The target was a DUF2313 domain-containing protein, with the sequence: MHQVYVDIIVDAIIEQYQTEENFYSAYQIQAADWQAWKEGQFGLDNEVMQKIKNLFTDYEWMLTQKILRQTILFPEKRNLAVSEYKRLKTTIAKKWLQSDLGVVELIPNNKQEQEIAAGYIDLKVTLAYGEWGFDDIITFRLPATIQRQLEGSKVELLDWVNENLMDTYVGE

The starting nanobody, numbered sequentially along its chain, was: QLQLVESGGGLVQAGGSMRLSCAASRNIIDYIMGWHRQAPGKQRELVAKIRFDRTSYADSVKGRFTISRDNTKNTVYLQMNSLKVEDTAVYYCAAIEMGSPEEYWGQGTQVTVSS

A model of the two together, with the target as the first chain:
Amino acid sequence: MHQVYVDIIVDAIIEQYQTEENFYSAYQIQAADWQAWKEGQFGLDNEVMQKIKNLFTDYEWMLTQKILRQTILFPEKRNLAVSEYKRLKTTIAKKWLQSDLGVVELIPNNKQEQEIAAGYIDLKVTLAYGEWGFDDIITFRLPATIQRQLEGSKVELLDWVNENLMDTYVGE
Amino acid sequence: QLQLVESGGGLVQAGGSMRLSCAASRNIIDYIMGWHRQAPGKQRELVAKIRFDRTSYADSVKGRFTISRDNTKNTVYLQMNSLKVEDTAVYYCAAIEMGSPEEYWGQGTQVTVSS
């Protein structure tokens, strides 16, 4: 597996499972084999790779391929793959929400298969294709305090996203 | 502009097989590709779509139809097996560029299944 994919995948695993060990031990992968995979020296089972791909929407997975291509053309960006991926996700999601076809919603943690902690909530941004279907989706794992903040303040979710998503999700 | 040209339609006996092809004018890797059909007197319906290696099918064709693509040839296929008279329709190749609402459509190809 190319190192750019490994870095983005590991970040997504930590985001969802809090640690790499929580993920790989749940699938009975030995720590040494996991480390060998990260170094391009071991292949994971197709079932495990499918679980990894399921951490990403189709659109998000396509974005990882764009980041890989960018780092082939501009090798100096390889160490920035995770931050570039997160920045690209956020920029595109905000662009979708500037159109009439963009939809944003909060998804409570109890709808996630792999709930790790009650302190998180998912933000889902959809580009809806109408009756065609097969909509594109970008997701963001955010602190759950944001849900309570929005409910208490009556700030609309779209306004919050436009003003705060980049700083909150990507950080500084 | 993405251009789509269907081929491979025609007349086939019930129970038979047919393969439709859709040639794209450029690389299709960043597109959702699909097949729709419109039978006489009915609304157009999605038959199959493909995104990367993931596929989705209408219930009426599951197990009988297979969508596939060859990105090196910029071509999408619909393999139709165990054809039924009710599969008679004009079949359209269609595409959406991922992350954009713009749709691209071919001219359609007639498939007629005789009993």
């Amino acid at each position: 597996m190319h190192q750019v994919y490994v870095d983005i995948i590991v970040d997504a695993i930590i985001e969802q499972y809090q640690t790499e060990e929580n993920f790989y031990s749940a699938y009975q992968i030995q720590a040494a084999d996991w480390q060998a995979w990260k170094e391009g020296q071991f292949g994971l089972d197709n079932e495990v790779m499918q679980k990894i791909k399921n951490l990403f929407t189709d659109y998000e997975w396509m974005l990882t391929q764009k980041i890989l291509r960018q780092t082939i053309l501009f090798p100096e960006k390889r160490n920035l793959a995770v931050s570039e991926y997160k920045r690209l996700k956020t920029t595109i999601a905000k662009k979708w929400l500037q159109s009439d076809l963009g939809v944003v919603e909060l998804i409570p943690n109890n709808k996630q298969e792999q709930e790790i902690a009650a302190g998180y909530i998912d933000l889902k941004v959809t580009l809806a294709y109408g009756e065609w279907g097969f909509d594109d989706i970008i997701t963001f794992r955010l602190p759950a305090t944001i849900q309570r903040q929005l409910e208490g303040s009556k700030v609309e979710l779209l306004d919050w996203v436009n003003e705060n998503l980049m700083d909150t999700y990507v950080g500084e | 502009q993405l251009q789509l040209v269907e081929s491979g339609g025609g007349l086939v006996q019930a129970g038979g097989s047919m393969r439709l092809s859709c040639a794209a004018s450029r690389n299709i890797i960043d597109y959702i590709m699909g097949w729709h059909r419109q039978a006489p007197g009915k609304q157009r319906e999605l038959v199959a779509k493909i995104r990367f290696d993931r596929t989705s099918y209408a219930d009426s064709v599951k197990g009988r139809f297979t969508i596939s693509r060859d990105n090196t040839k910029n071509t999408v296929y619909l393999q139709m097996n165990s054809l039924k008279v009710e599969d008679t329709a004009v079949y359209y190749c269609a595409a959406i560029e991922m992350g954009s609402p713009e749709e691209y459509w071919g001219q359609g190809t007639q498939v007629t299944v005789s009993s």

Nothing was tested at the bench, and all structures and effects on binding are model predictions.

The first edit, Met98Leu in CDR3, made the predicted interface much less stable than that of the starting baseline. Methionine had rested against the target's helical residues Tyr59 and Met62, whereas the variant could not be placed reliably. Leucine is similarly hydrophobic, but its shorter, branched shape may have fitted poorly.

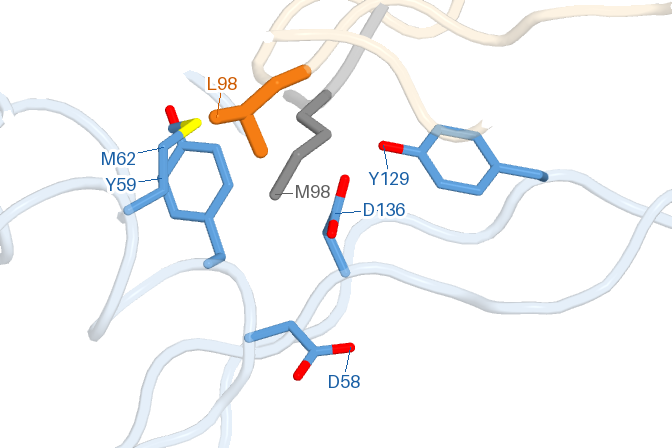
Met98Leu is overlaid on the earlier pose, with the old side chain gray, the new one orange and target residues, including Tyr59 and Met62, blue. Only one of the repeated predictions is pictured each time, with dashes for its possible hydrogen bonds; the text counts only contacts that most of the models share.

As a result of Arg51Pro in CDR2, predicted affinity decreased. Arginine had formed salt bridges with target Asp58 and Asp136 and lain against Phe134. Proline offers no charge to these acids and restricts the backbone, either of which could explain why no dependable binding mode emerged.

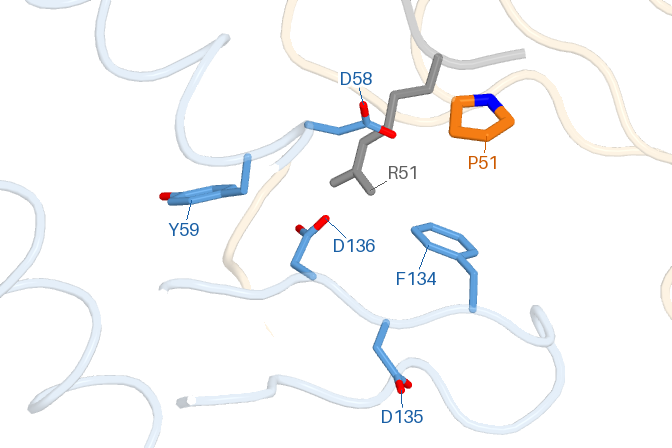
Arg51Pro is shown with target Asp58, Phe134 and Asp136.

After Ile32Gln+Gly99Ala, the binder was expected to bind far more loosely, and its placement became uncertain. In CDR1, Ile32 had met the rings of target Tyr129 and Phe134, while Gly99 in CDR3 had made backbone hydrogen bonds to target Trp96, Tyr129 and Asp136. Either added polarity or a crowded loop might have been responsible, since the edits were not separated.

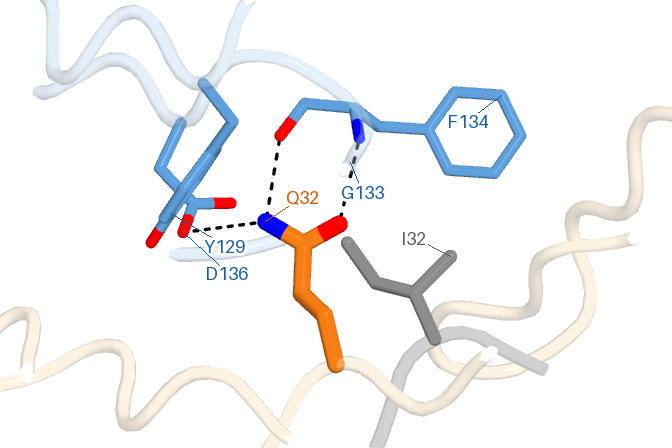
Ile32Gln appears beside target Tyr129 and Phe134.

After Arg51Asn, the computed affinity for the target was much lower. No convincing complex was obtained. Although polar, asparagine is short and neutral, and probably could not replace arginine's salt bridges to target Asp58 and Asp136.

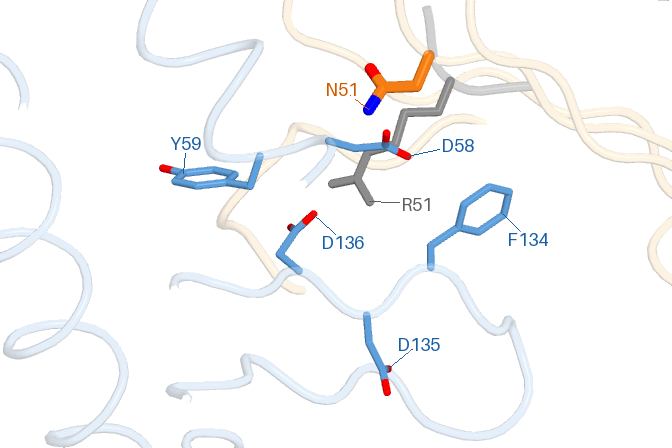
Arg51Asn is drawn near target Asp58, Phe134 and Asp136.

The modelled interface after Phe52Leu in CDR2 was about as stable as before. Phenylalanine had leaned on target Asp58, while leucine found no consistent partner. The contact between ring and acid therefore seemed to contribute little, and the baseline kept Phe52.

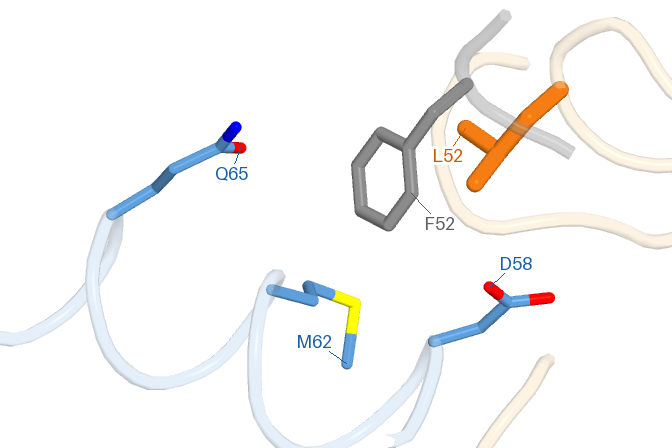
Phe52Leu is shown with target Asp58, Met62 and Gln65.

As a result of Ile96Gly in CDR3, predicted affinity fell sharply. Isoleucine had contacted target Tyr129 and Trp132, and without it the binder had no well-defined position. Glycine presumably left these rings uncovered and loosened the loop.

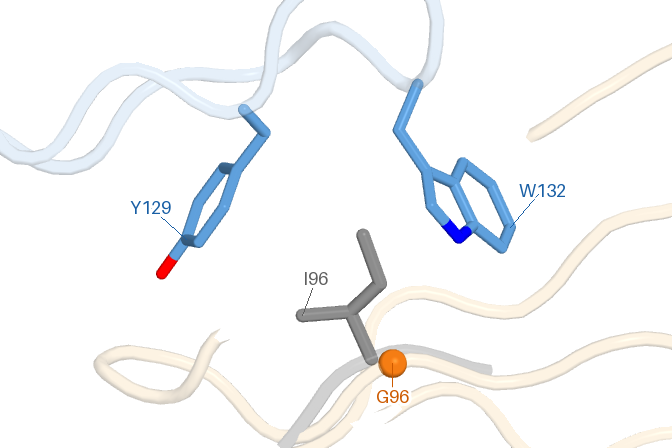
Ile96Gly appears next to target Tyr129 and Trp132.

After Arg51Lys+Glu97Asp, the binder was predicted to bind more tightly, and both edits entered the baseline. Lys51 preserved the salt bridges to target Asp58 and Asp136 and the contact with Phe134, adding hydrogen bonds to the backbone of Phe134 and Asp135. In CDR3, residue 97 only grazed target Tyr129 before and after, and Met98 lost its packing against target Met62. The new hydrogen bonds offered a plausible explanation, although neither edit was examined alone.

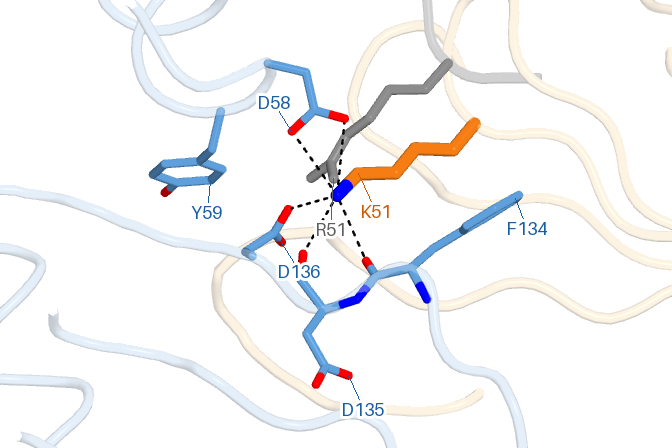
Arg51Lys is drawn with target Asp58, Phe134, Asp135 and Asp136.

After Asp30Trp in CDR1, the computed affinity was higher, and the edit was carried forward. Aspartate had touched target Met62 and paired with Lys66; tryptophan gave up that salt bridge and lay against Met62 and Gln65. Elsewhere, binder Ser56 reached target Phe134, and binder Gly99 lost its hydrogen bond to target Asp136. Covering the helix with a broad ring was apparently worth more than the ion pair.

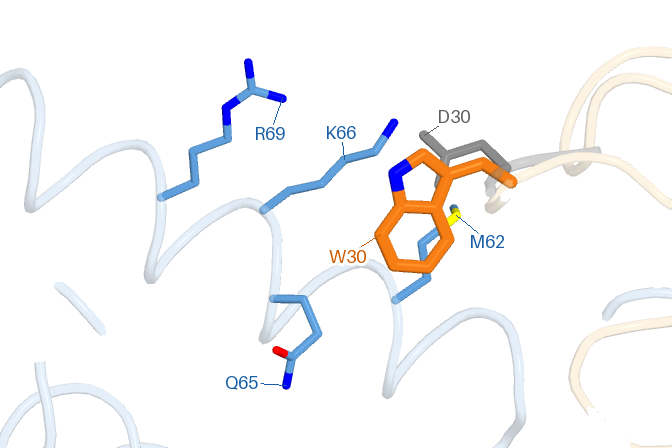
Asp30Trp is shown beside target Met62, Gln65 and Lys66.

The predicted interface after Glu103Met in CDR3 was far less stable. Methionine packed against target Trp132, which glutamate had only brushed. Binder Trp30 also gained contacts with target Tyr59 and Leu63, as did binder Phe52 with Tyr59. However, binder Gly99 lost its backbone hydrogen bonds to target Trp96 and Tyr129, suggesting that the extra packing did not compensate for a disturbed CDR3.

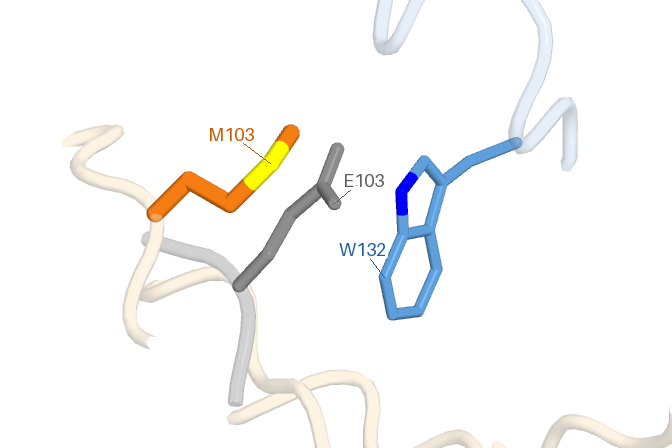
Glu103Met appears with target Trp132.

As a result of Met98Gly, modelled affinity dropped steeply. In this baseline, methionine rested on both Tyr59 and Met62 of the target, whereas glycine merely skimmed Tyr59, Tyr129 and Asp136. Binder Trp30 picked up target Tyr59, but binder Lys51 lost its salt bridge to target Asp58. Together with the leucine variant, this suggested that a long, flexible side chain suited position 98.

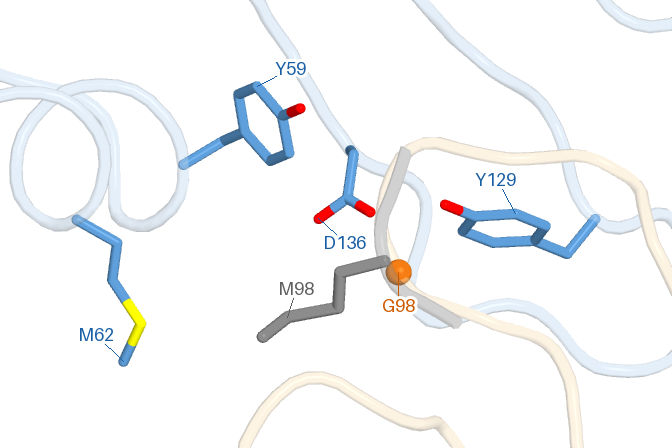
Met98Gly is drawn among target Tyr59, Met62, Tyr129 and Asp136.

After Lys49Glu+Ile96Leu, the binder was expected to bind much more weakly, and no reliable arrangement was found. Lys49 in CDR2 had hydrogen-bonded to the backbone of target Trp132 and lain against Trp132 and Phe134, while Ile96 had covered target Tyr129 and Trp132. Glutamate cannot donate such a bond and leucine branches differently from isoleucine, so either edit could have contributed.

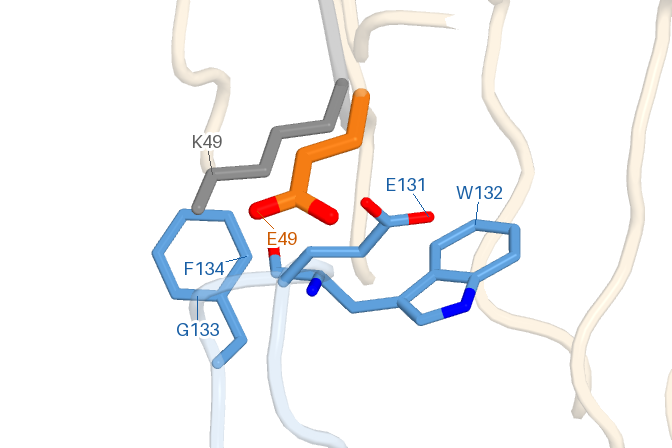
Lys49Glu is shown near target Glu131, Trp132 and Phe134.

After Ile96Pro, the predicted affinity was higher, and this variant became the baseline. Proline retained the contacts with target Tyr129 and Trp132, but the binder shifted, bringing its Ile29 onto target Met62 and its Trp30 onto target Tyr59 and Leu63. In exchange, Lys51 lost its salt bridge to target Asp58, Met98 its contact with target Tyr59, and Gly99 its hydrogen bond to target Trp96. Proline may have stiffened CDR3 in a shape that seated CDR1 more fully on the helix.

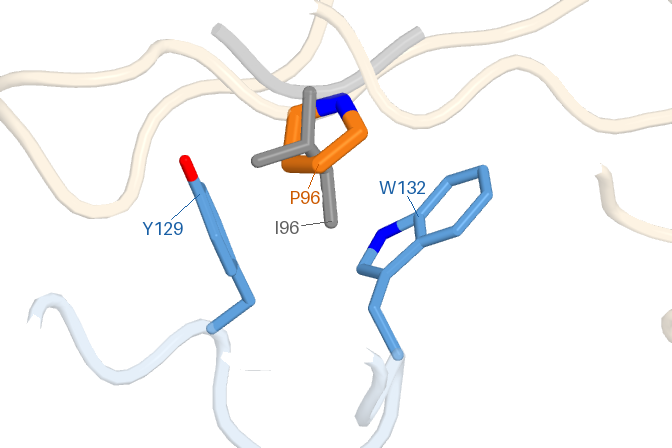
Ile96Pro is shown with target Tyr129 and Trp132, the old binder overlaid on the new pose.

The modelled interface after Pro96Met was less stable. Methionine still met target Tyr129 and Trp132, and new contacts joined binder Trp30, Lys51 and Gly99 to target Lys66, Asp135 and Tyr129, respectively. Target Asp100, however, lost both its backbone hydrogen bond with binder Gly99 and its packing with binder Pro101. Proline's advantage thus seemed to lie in loop shape.

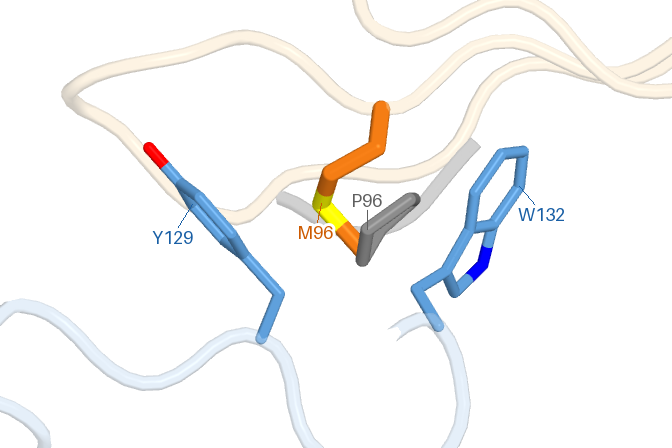
Pro96Met appears beside target Tyr129 and Trp132.

As a result of Lys51Leu, computed affinity decreased greatly. Lysine had paired with target Asp136 and engaged Phe134 through both packing and a hydrogen bond to its backbone. Leucine could supply neither polar interaction, and the complex was poorly defined. As with proline and asparagine here, the missing positive charge was a likely cause.

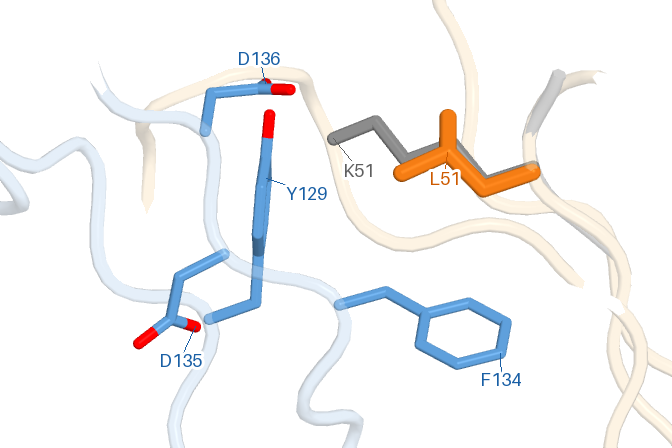
Lys51Leu is overlaid on the earlier pose near target Phe134, Asp135 and Asp136.

After Trp30Asn, the binder was predicted to bind more loosely. Tryptophan had spanned target Tyr59, Met62 and Leu63, whereas asparagine made only glancing contact with Tyr59, Met62 and Asp136. The backbone hydrogen bond between binder Gly99 and target Asp100 also disappeared. A small amide was probably unable to cover this hydrophobic face.

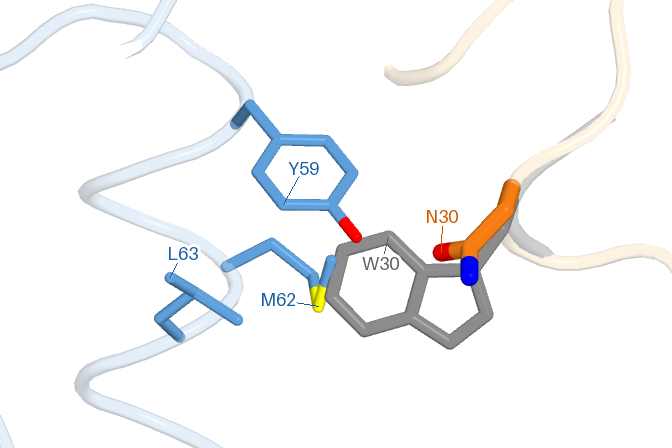
Trp30Asn is drawn with target Tyr59, Met62 and Leu63.

The best design overall was Asp30Trp+Arg51Lys+Ile96Pro+Glu97Asp, which had a confidently modelled interface and was predicted to bind far better than the starting nanobody. Its sequence was: QLQLVESGGGLVQAGGSMRLSCAASRNIIWYIMGWHRQAPGKQRELVAKIKFDRTSYADSVKGRFTISRDNTKNTVYLQMNSLKVEDTAVYYCAAPDMGSPEEYWGQGTQVTVSS

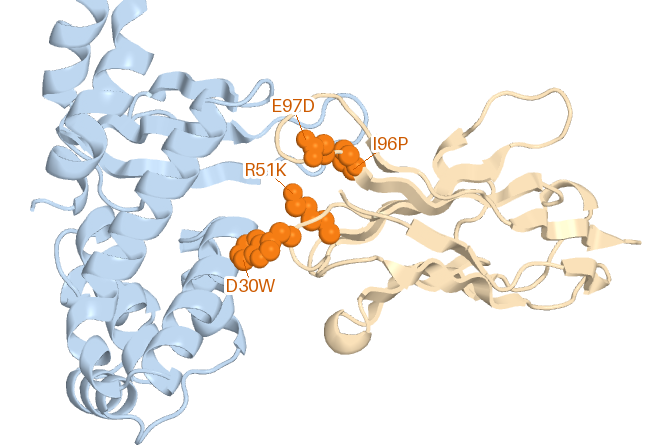
The final complex is shown with the target pale blue, the binder pale orange and the side chains that differ from the start as orange spheres.

Taken together, the predictions favored a binder that covered two hydrophobic patches on the target and offered positive charge to the nearby acids. The helical patch of Tyr59, Met62 and Leu63 was best served by a large aromatic residue at binder position 30, supported by Ile29 and by Phe52, a position that had tolerated leucine. The loop patch of Tyr129, Trp132 and Phe134 was covered by binder residues including Ile32, His36, Ala94 and Pro96, with proline preferred at 96 over isoleucine, methionine and especially glycine. The binder's basic residues supplied polar anchors: Lys49 to the backbone of target Trp132, Lys51 to target Asp136 and the Phe134 backbone, and Arg54 to target Asp58. In CDR3, the predictions favored retaining Met98, which ended against target Tyr129, and Glu103, which ended hydrogen-bonded to target Trp132, while Gly99 and Pro101 held target Asp100.

They disfavored a neutral residue at binder position 51, a small polar one at 30, leucine or glycine at 98, and methionine at 103. Ile32Gln+Gly99Ala and Lys49Glu+Ile96Leu were also strongly disfavored, although the evidence against those edits came only in pairs.